The target is a flavodoxin family protein from Lactobacillaceae: MAKILFINASENINGNTVKLAVKLLKGLEYQQINLVDYKIYQIGQLYPDDQFNEIYQAMVDADTIILGTPVYWHDMSAYLKTLIERISQKTGRNELARQKIALVVQGASPVDGVKMVDKTISGFCRVGNMDYLGKASASLGLTKLREKIQEGIINA

The starting binder is a nanobody, numbered sequentially along its chain: DVQLVESGGGLVQPGGSLRLSCAASGRTSSIYDMGWFRQAPGKAREFVVAITWDGSTNDAVSLEGRFTISRDNAKNTVYLQINSLRPEDTAVYYCASSRVIIIGRPLEESEVDYWGQGTLVTVSS

Modelled complex:
Amino acid sequence: MAKILFINASENINGNTVKLAVKLLKGLEYQQINLVDYKIYQIGQLYPDDQFNEIYQAMVDADTIILGTPVYWHDMSAYLKTLIERISQKTGRNELARQKIALVVQGASPVDGVKMVDKTISGFCRVGNMDYLGKASASLGLTKLREKIQEGIINA
Amino acid sequence: DVQLVESGGGLVQPGGSLRLSCAASGRTSSIYDMGWFRQAPGKAREFVVAITWDGSTNDAVSLEGRFTISRDNAKNTVYLQINSLRPEDTAVYYCASSRVIIIGRPLEESEVDYWGQGTLVTVSS
């Protein structure tokens, strides 16, 4: 069975990032995880209450992962950045290879932030052999990204 | 930490009704979905119904609308109203809560963060 995981990297569980993801995923079954509820420490911060493995395992168990982030300081939230940096530190077998990744990026101003997040996530996916389905932002790309997500469900 | 305490189980006649309660205590601010599972003798535990923090509900298709969940956020309590009880509804009913939000499908056991101890419902024939 195809599983969709929405990872919300905004601190606001009722914010515009979530609203955009809800629009993208309307009528589909999915799990939502809010990173604000978890302790995910930066590389080199070794604490026993670290919850990275919980989120990582949810990602391994999913078939399609939607990453949702606001634009902060021309880039993704620190929640998402910390997560992908921690994933990049894992050694051994790549358990996320062939996973489908979609990006939802929300920002108040369309300066360079959406493009920077898109470029970073595209590179993250390329290095990890993940299938990057593309991005959607405020009013742009929702229909095309939705179609790619649904193709992934059908072909899974 | 979160603790869930169920109440309201007991012996009922077929066709009767029962209302189960589940009170949550402790660190409840990060609980989103709450719900009910049940386990009949000799069977796997199965999903019954869940309610999200915004009041949306998702129930098992096979229950034919006989099970209604509601939530009192002020008391951190969920309720399960069971109507038109049948002998096959005999089970231990478990309260469950989750830090994840589940949309468009039943909550799975692997997604449950906290379980209650269970309350027995027996429907005599």

Every structure and every effect on binding described here is a computed prediction, not a measurement.

## Mutant 1: Tyr32 to Asn

In the binder's CDR1, Tyr32 rests against target Ile13 and Asp37 and hydrogen-bonds to the latter. When it comes to Tyr32 to Asn, predicted binding gets worse. The mutant cannot be placed reliably on the target. Asn is probably too short to replace the ring's packing, so Tyr32 stays.

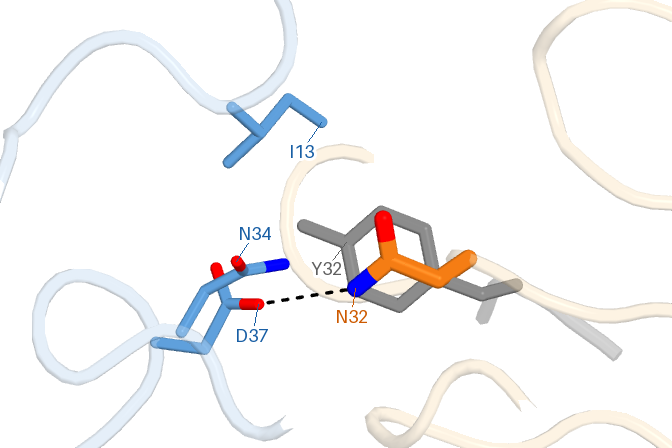
Tyr32 to Asn near target Ile13, Asn34 and Asp37, with the old side chain gray, the new one orange and target residues blue. Dashes in these pictures mark polar contacts in a single prediction; some don't hold up in repeat predictions, and the text doesn't count them.

## Mutant 2: Ile103 to Trp

Ile103, in CDR3, lies against target Tyr30, and their backbones hydrogen-bond. The Trp variant is predicted to engage the target more strongly than the starting design does.

Trp keeps both interactions, reaches target Val22 and hydrogen-bonds to target Gln32. Its broad ring likely covers more surface while offering an NH group that Ile lacks. This mutant becomes the working design.

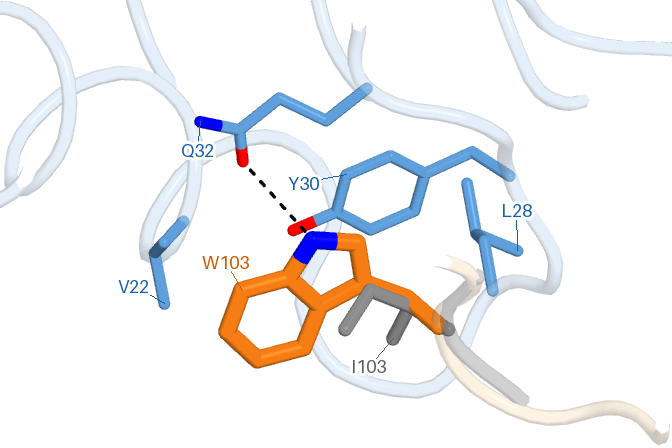
Ile103 to Trp, with target Val22, Leu28, Tyr30 and Gln32.

## Mutant 3: Gly104 to Asn, Asp113 to His

In CDR3, Gly104 only grazes target Leu28 and Glu29, while Asp113 sits near the like charge of target Glu54. Against the working design, the computed outcome is positive for binding.

Asn104 contacts target Gly27, Leu28 and Glu29 and hydrogen-bonds to the Leu28 backbone. His113 scarcely meets Glu54, but the opposing negative charge is gone. Better contact with the target loop, less repulsion or both could account for the gain. Both mutations are kept.

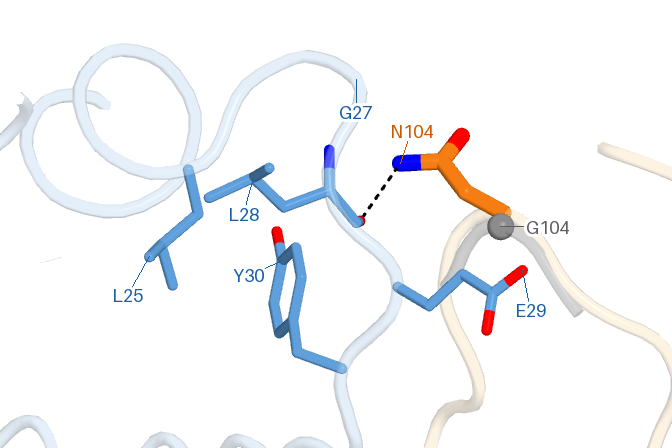
Gly104 to Asn beside target Gly27, Leu28 and Glu29.

## Mutant 4: Arg99 to Pro, Ile101 to Arg

Binder Arg99 forms a salt bridge with target Glu54. Ile101 leans on target Gln32 and pairs with its backbone. Changing both is expected to weaken the complex greatly.

No dependable binding mode emerges. Pro cannot form the salt bridge and restricts the backbone, while Arg puts a long, charged chain where a compact one sat. Either could be responsible, and neither is kept.

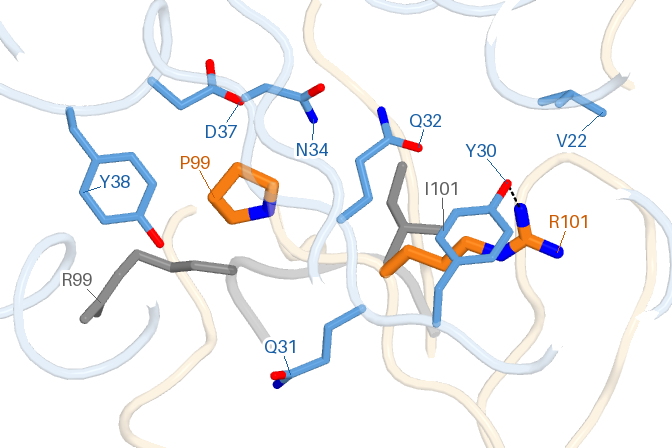
Arg99 to Pro and Ile101 to Arg near target Gln32, Asn34, Asp37 and Tyr38.

## Mutant 5: Arg99 to Pro, Asn104 to Leu

This mutant changes Arg99, the partner of target Glu54, along with Asn104, which bonds to the target's Leu28 backbone. In predicted binding, the working design has a large advantage and is retained.

The mutant's position is again uncertain. Leu has no side-chain hydrogen bond to offer, but Pro99 is shared with the previous mutant, making it the likelier culprit.

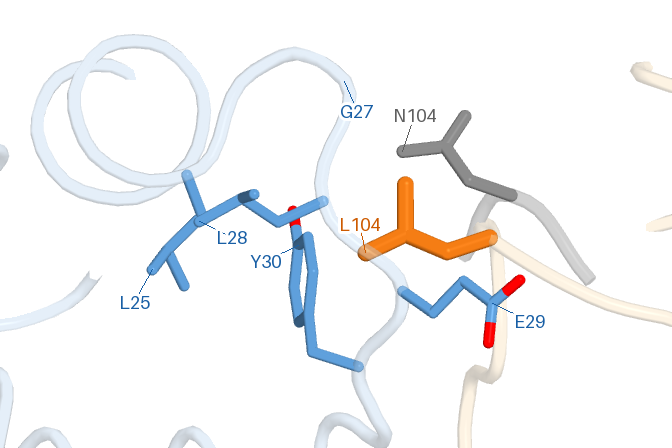
Asn104 to Leu, laid onto the earlier design's pose, beside target Gly27, Leu28 and Glu29.

## Mutant 6: Tyr32 to Asn, Asn104 to Gly

Binder Tyr32 now hydrogen-bonds to target Asn34 and Asp37 and rests on Asp37. Asn104 lies along the target's Gly27 to Glu29 loop. With these two mutations, modelled binding gets worse.

Asn32 retains only the bond to Asp37, and Gly104 just brushes Glu29. Binder Arg99 gains contact with target Tyr38, but binder Ser30 leaves Asp37 and Trp103 leaves target Val22. The smaller residues seem to give up too much surface, so both are discarded.

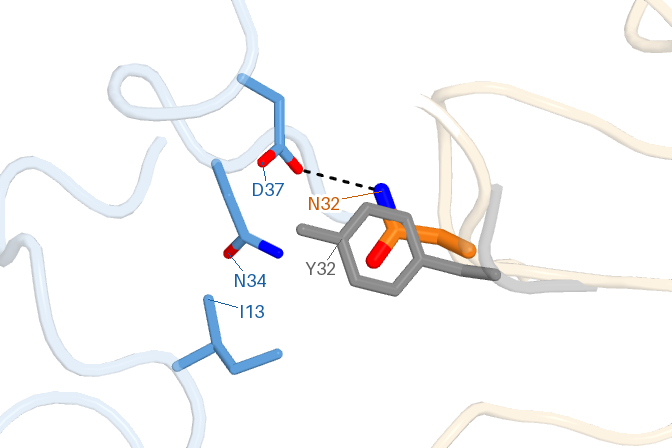
Tyr32 to Asn, with target Ile13, Asn34 and Asp37.

## Mutant 7: Arg99 to Ile, His113 to Tyr

Both binder residues face target Glu54, Arg99 through its salt bridge and His113 with only a glancing contact. The variant is predicted to engage the target far less strongly than the working design does.

It finds no reliable placement. Ile lacks proline's backbone restriction, so the missing positive charge looks like a common cause, though Tyr113 may contribute. The working design stands.

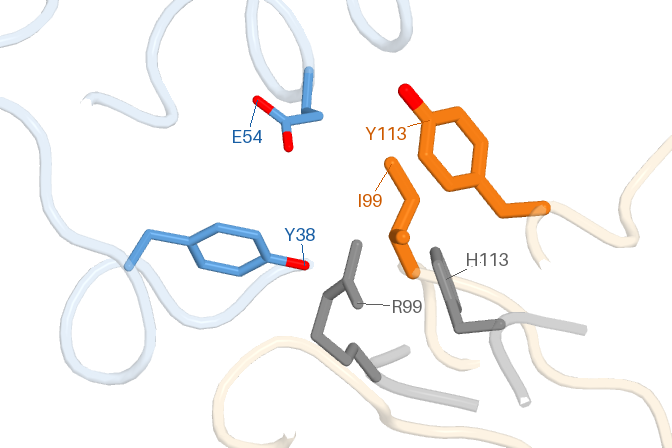
Arg99 to Ile and His113 to Tyr, with target Tyr38 and Glu54.

## Mutant 8: Ile101 to Gln, Ile102 to His

These CDR3 isoleucines lie along a target strand, Ile101 against Gln32 and Ile102 against Gln31. The computed outcome of replacing them is strongly negative for binding.

Each new side chain keeps its partner and adds a hydrogen bond to it, and the backbone pairing survives. However, binder Ser30 loses target Asp37, and binder Trp53 loses target Asn14. The new bonds may not repay the cost of taking polar groups out of water, and β-branched Ile may better support an extended backbone. Both isoleucines stay.

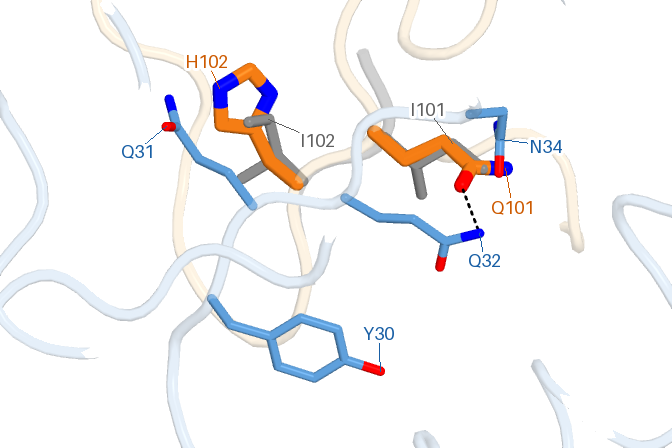
Ile101 to Gln and Ile102 to His along target Tyr30, Gln31, Gln32 and Asn34.

## Mutant 9: Ser30 to Lys, Ile101 to Gln

Ser30, in CDR1, touches target Asp37, and Ile101 sits against target Gln32. This pair of mutations is expected to weaken the complex.

Lys30 hardly reaches Asp37 and forms no salt bridge. Gln101 again adds a hydrogen bond to Gln32, and binder Trp53 again loses target Asn14. The repetition casts suspicion on Gln101, although it is never tested alone. Neither mutation is adopted.

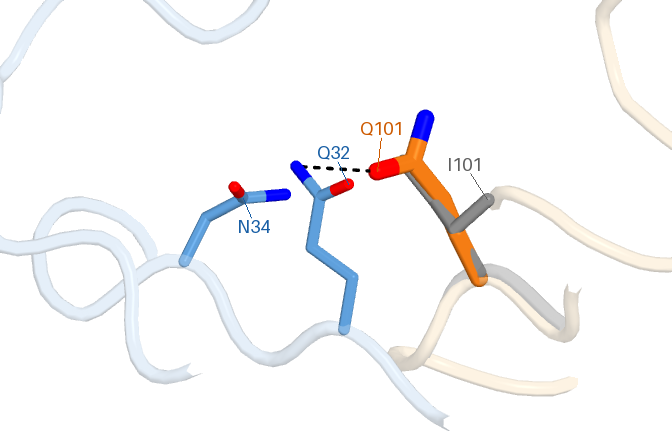
Ile101 to Gln beside target Gln32 and Asn34.

## Mutant 10: Tyr32 to Asn, Trp103 to Pro

Binder Tyr32 bonds to target Asn34 and Asp37. Trp103 covers target Val22 and Tyr30 and hydrogen-bonds to Gln32 and the Tyr30 backbone. The predicted advantage goes to the working design by a wide margin, so it is retained.

The mutant has no trustworthy docked position. Asn32 is already unfavorable alone, and Pro probably compounds the loss, since it lacks both the large ring and a backbone NH for strand pairing.

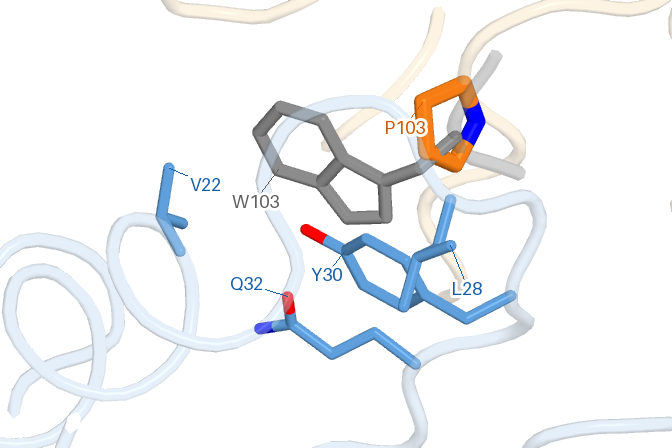
Trp103 to Pro, with target Val22, Leu28, Tyr30 and Gln32.

## Mutant 11: Trp53 to Tyr, Val100 to Phe

Trp53, in CDR2, contacts target Asn14, and Val100, in CDR3, contacts target Gln31 and Ile33. When it comes to this pair, predicted binding gets better.

Tyr53 settles against target Ile13 instead. Phe100 keeps the same partners, plausibly covering them more fully with its ring. Binder Trp103 loses target Val22 and Asn104 loses target Gly27, so those contacts appear dispensable. The credit cannot be divided, and both mutations enter the working design.

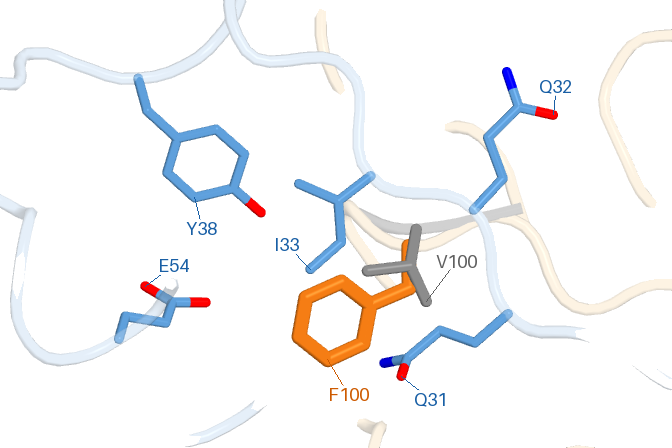
Val100 to Phe near target Gln31, Ile33, Tyr38 and Glu54.

## Mutant 12: Phe100 to Tyr, Ile101 to Val

Binder Phe100 lies over target Gln31 and Ile33, and Ile101 holds the side-chain and backbone contacts with target Gln32. The variant is predicted to engage the target more strongly than the working design does.

Tyr100 preserves the packing and adds a hydrogen bond to target Glu54. Val101, still β-branched and nonpolar, keeps the contacts Ile made. The new hydroxyl is an appealing explanation, but Val may also help. Both are carried forward.

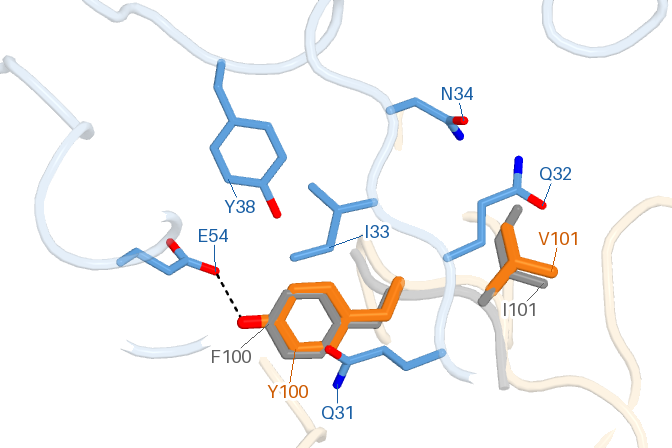
Phe100 to Tyr and Ile101 to Val, with target Gln31, Gln32, Ile33 and Glu54.

## Mutant 13: Tyr53 to Phe, Trp103 to Glu

Binder Tyr53 rests on target Ile13, while Trp103 lies against target Tyr30 and bonds to its backbone and to Gln32. The computed outcome is strongly negative for binding.

No convincing complex is obtained. Phe53 removes only a hydroxyl, whereas Glu103 replaces a large ring with a negative charge close to target Glu29. That makes Glu103 the more probable cause. The working design is unchanged.

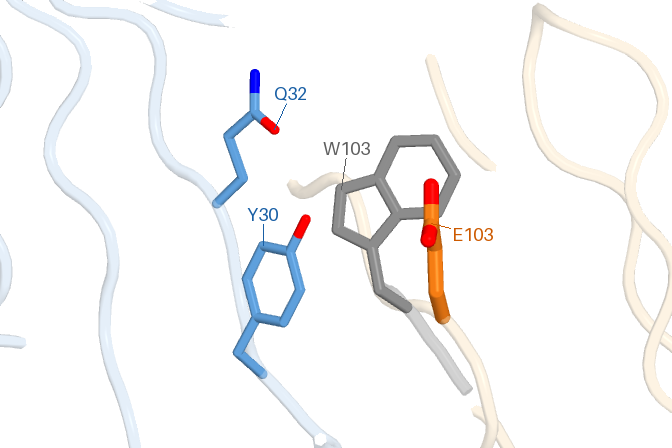
Trp103 to Glu, laid onto the earlier design's pose, with target Tyr30 and Gln32.

## Mutant 14: Tyr100 to Arg

Binder Tyr100 covers target Gln31 and Ile33 and hydrogen-bonds to Glu54. Arg here is expected to weaken the complex substantially.

Arg100 still touches Ile33, hydrogen-bonds to Gln31 and forms a salt bridge with Glu54, while binder Glu111 loses its bond to Gln31. These contacts do not readily explain so large a drop. Perhaps a flexible, charged chain beside Arg99 is a poor substitute for a flat ring. Tyr100 stays.

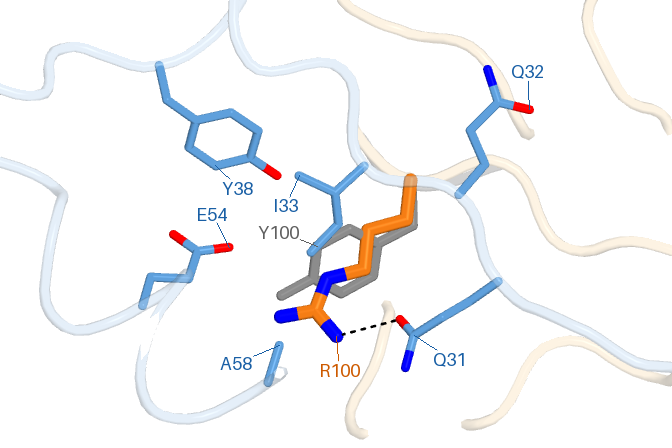
Tyr100 to Arg near target Gln31, Ile33 and Glu54.

## Mutant 15: Arg99 to Ala

Binder Arg99 lies against target Tyr38 and forms its salt bridge with Glu54. In predicted binding, the working design holds a large advantage and is retained.

The Ala mutant cannot be positioned with confidence. This single mutation isolates Arg99, and together with the Pro and Ile mutants it suggests that the long, positive side chain anchors the interface.

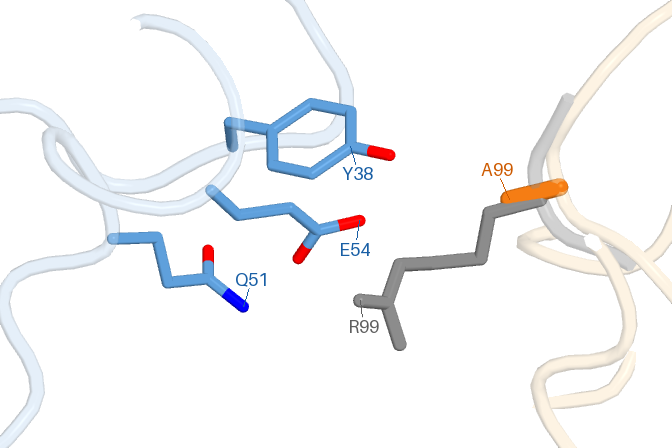
Arg99 to Ala, laid onto the earlier design's pose, with target Tyr38, Gln51 and Glu54.

## What the predictions favor

The best design overall is mutant 12: DVQLVESGGGLVQPGGSLRLSCAASGRTSSIYDMGWFRQAPGKAREFVVAITYDGSTNDAVSLEGRFTISRDNAKNTVYLQINSLRPEDTAVYYCASSRYVIWNRPLEESEVHYWGQGTLVTVSS

It carries Trp53 to Tyr, Val100 to Tyr, Ile101 to Val, Ile103 to Trp, Gly104 to Asn and Asp113 to His. Its interface is modelled with confidence, and its predicted binding is far better than that of the starting design.

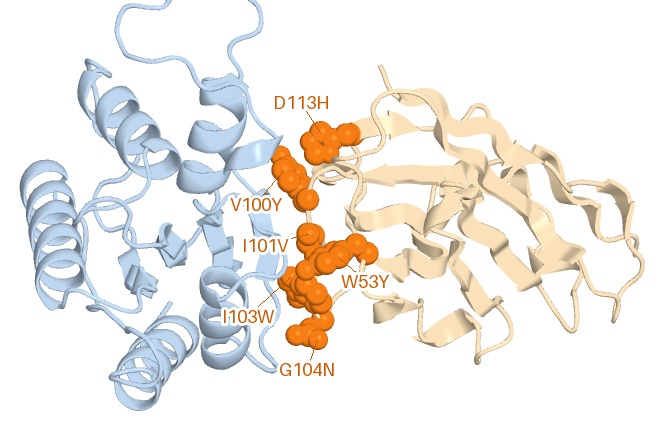
The final complex, with the target pale blue, the binder pale orange and the side chains that differ from the start as orange spheres.

The predictions favor a CDR3 that runs along the target's Tyr30 to Ile33 strand, pairing backbones through binder positions 101 and 103. They favor an aromatic ring at 100, compact β-branched residues at 101 and 102, and Trp at 103. Asn104 continues the contact onto the target's Leu28 and Glu29 loop.

Target Glu54 is best met by the binder's Arg99, with hydrogen bonds from Tyr100 and, in the final model, His113. Outside CDR3, the preferred arrangement has Tyr32 against target Ile13, Asn34 and Asp37, with Tyr53 also on Ile13.

The predictions argue against replacing Arg99, shrinking Tyr32 to Asn or putting Arg at 100. With less certainty, since these changes are only tested in pairs, they also disfavor Pro or Glu at 103, polar residues at 101 and 102, and an acidic residue at 113. Along this strand, an extra hydrogen bond or salt bridge appears worthwhile only when the nonpolar packing is preserved.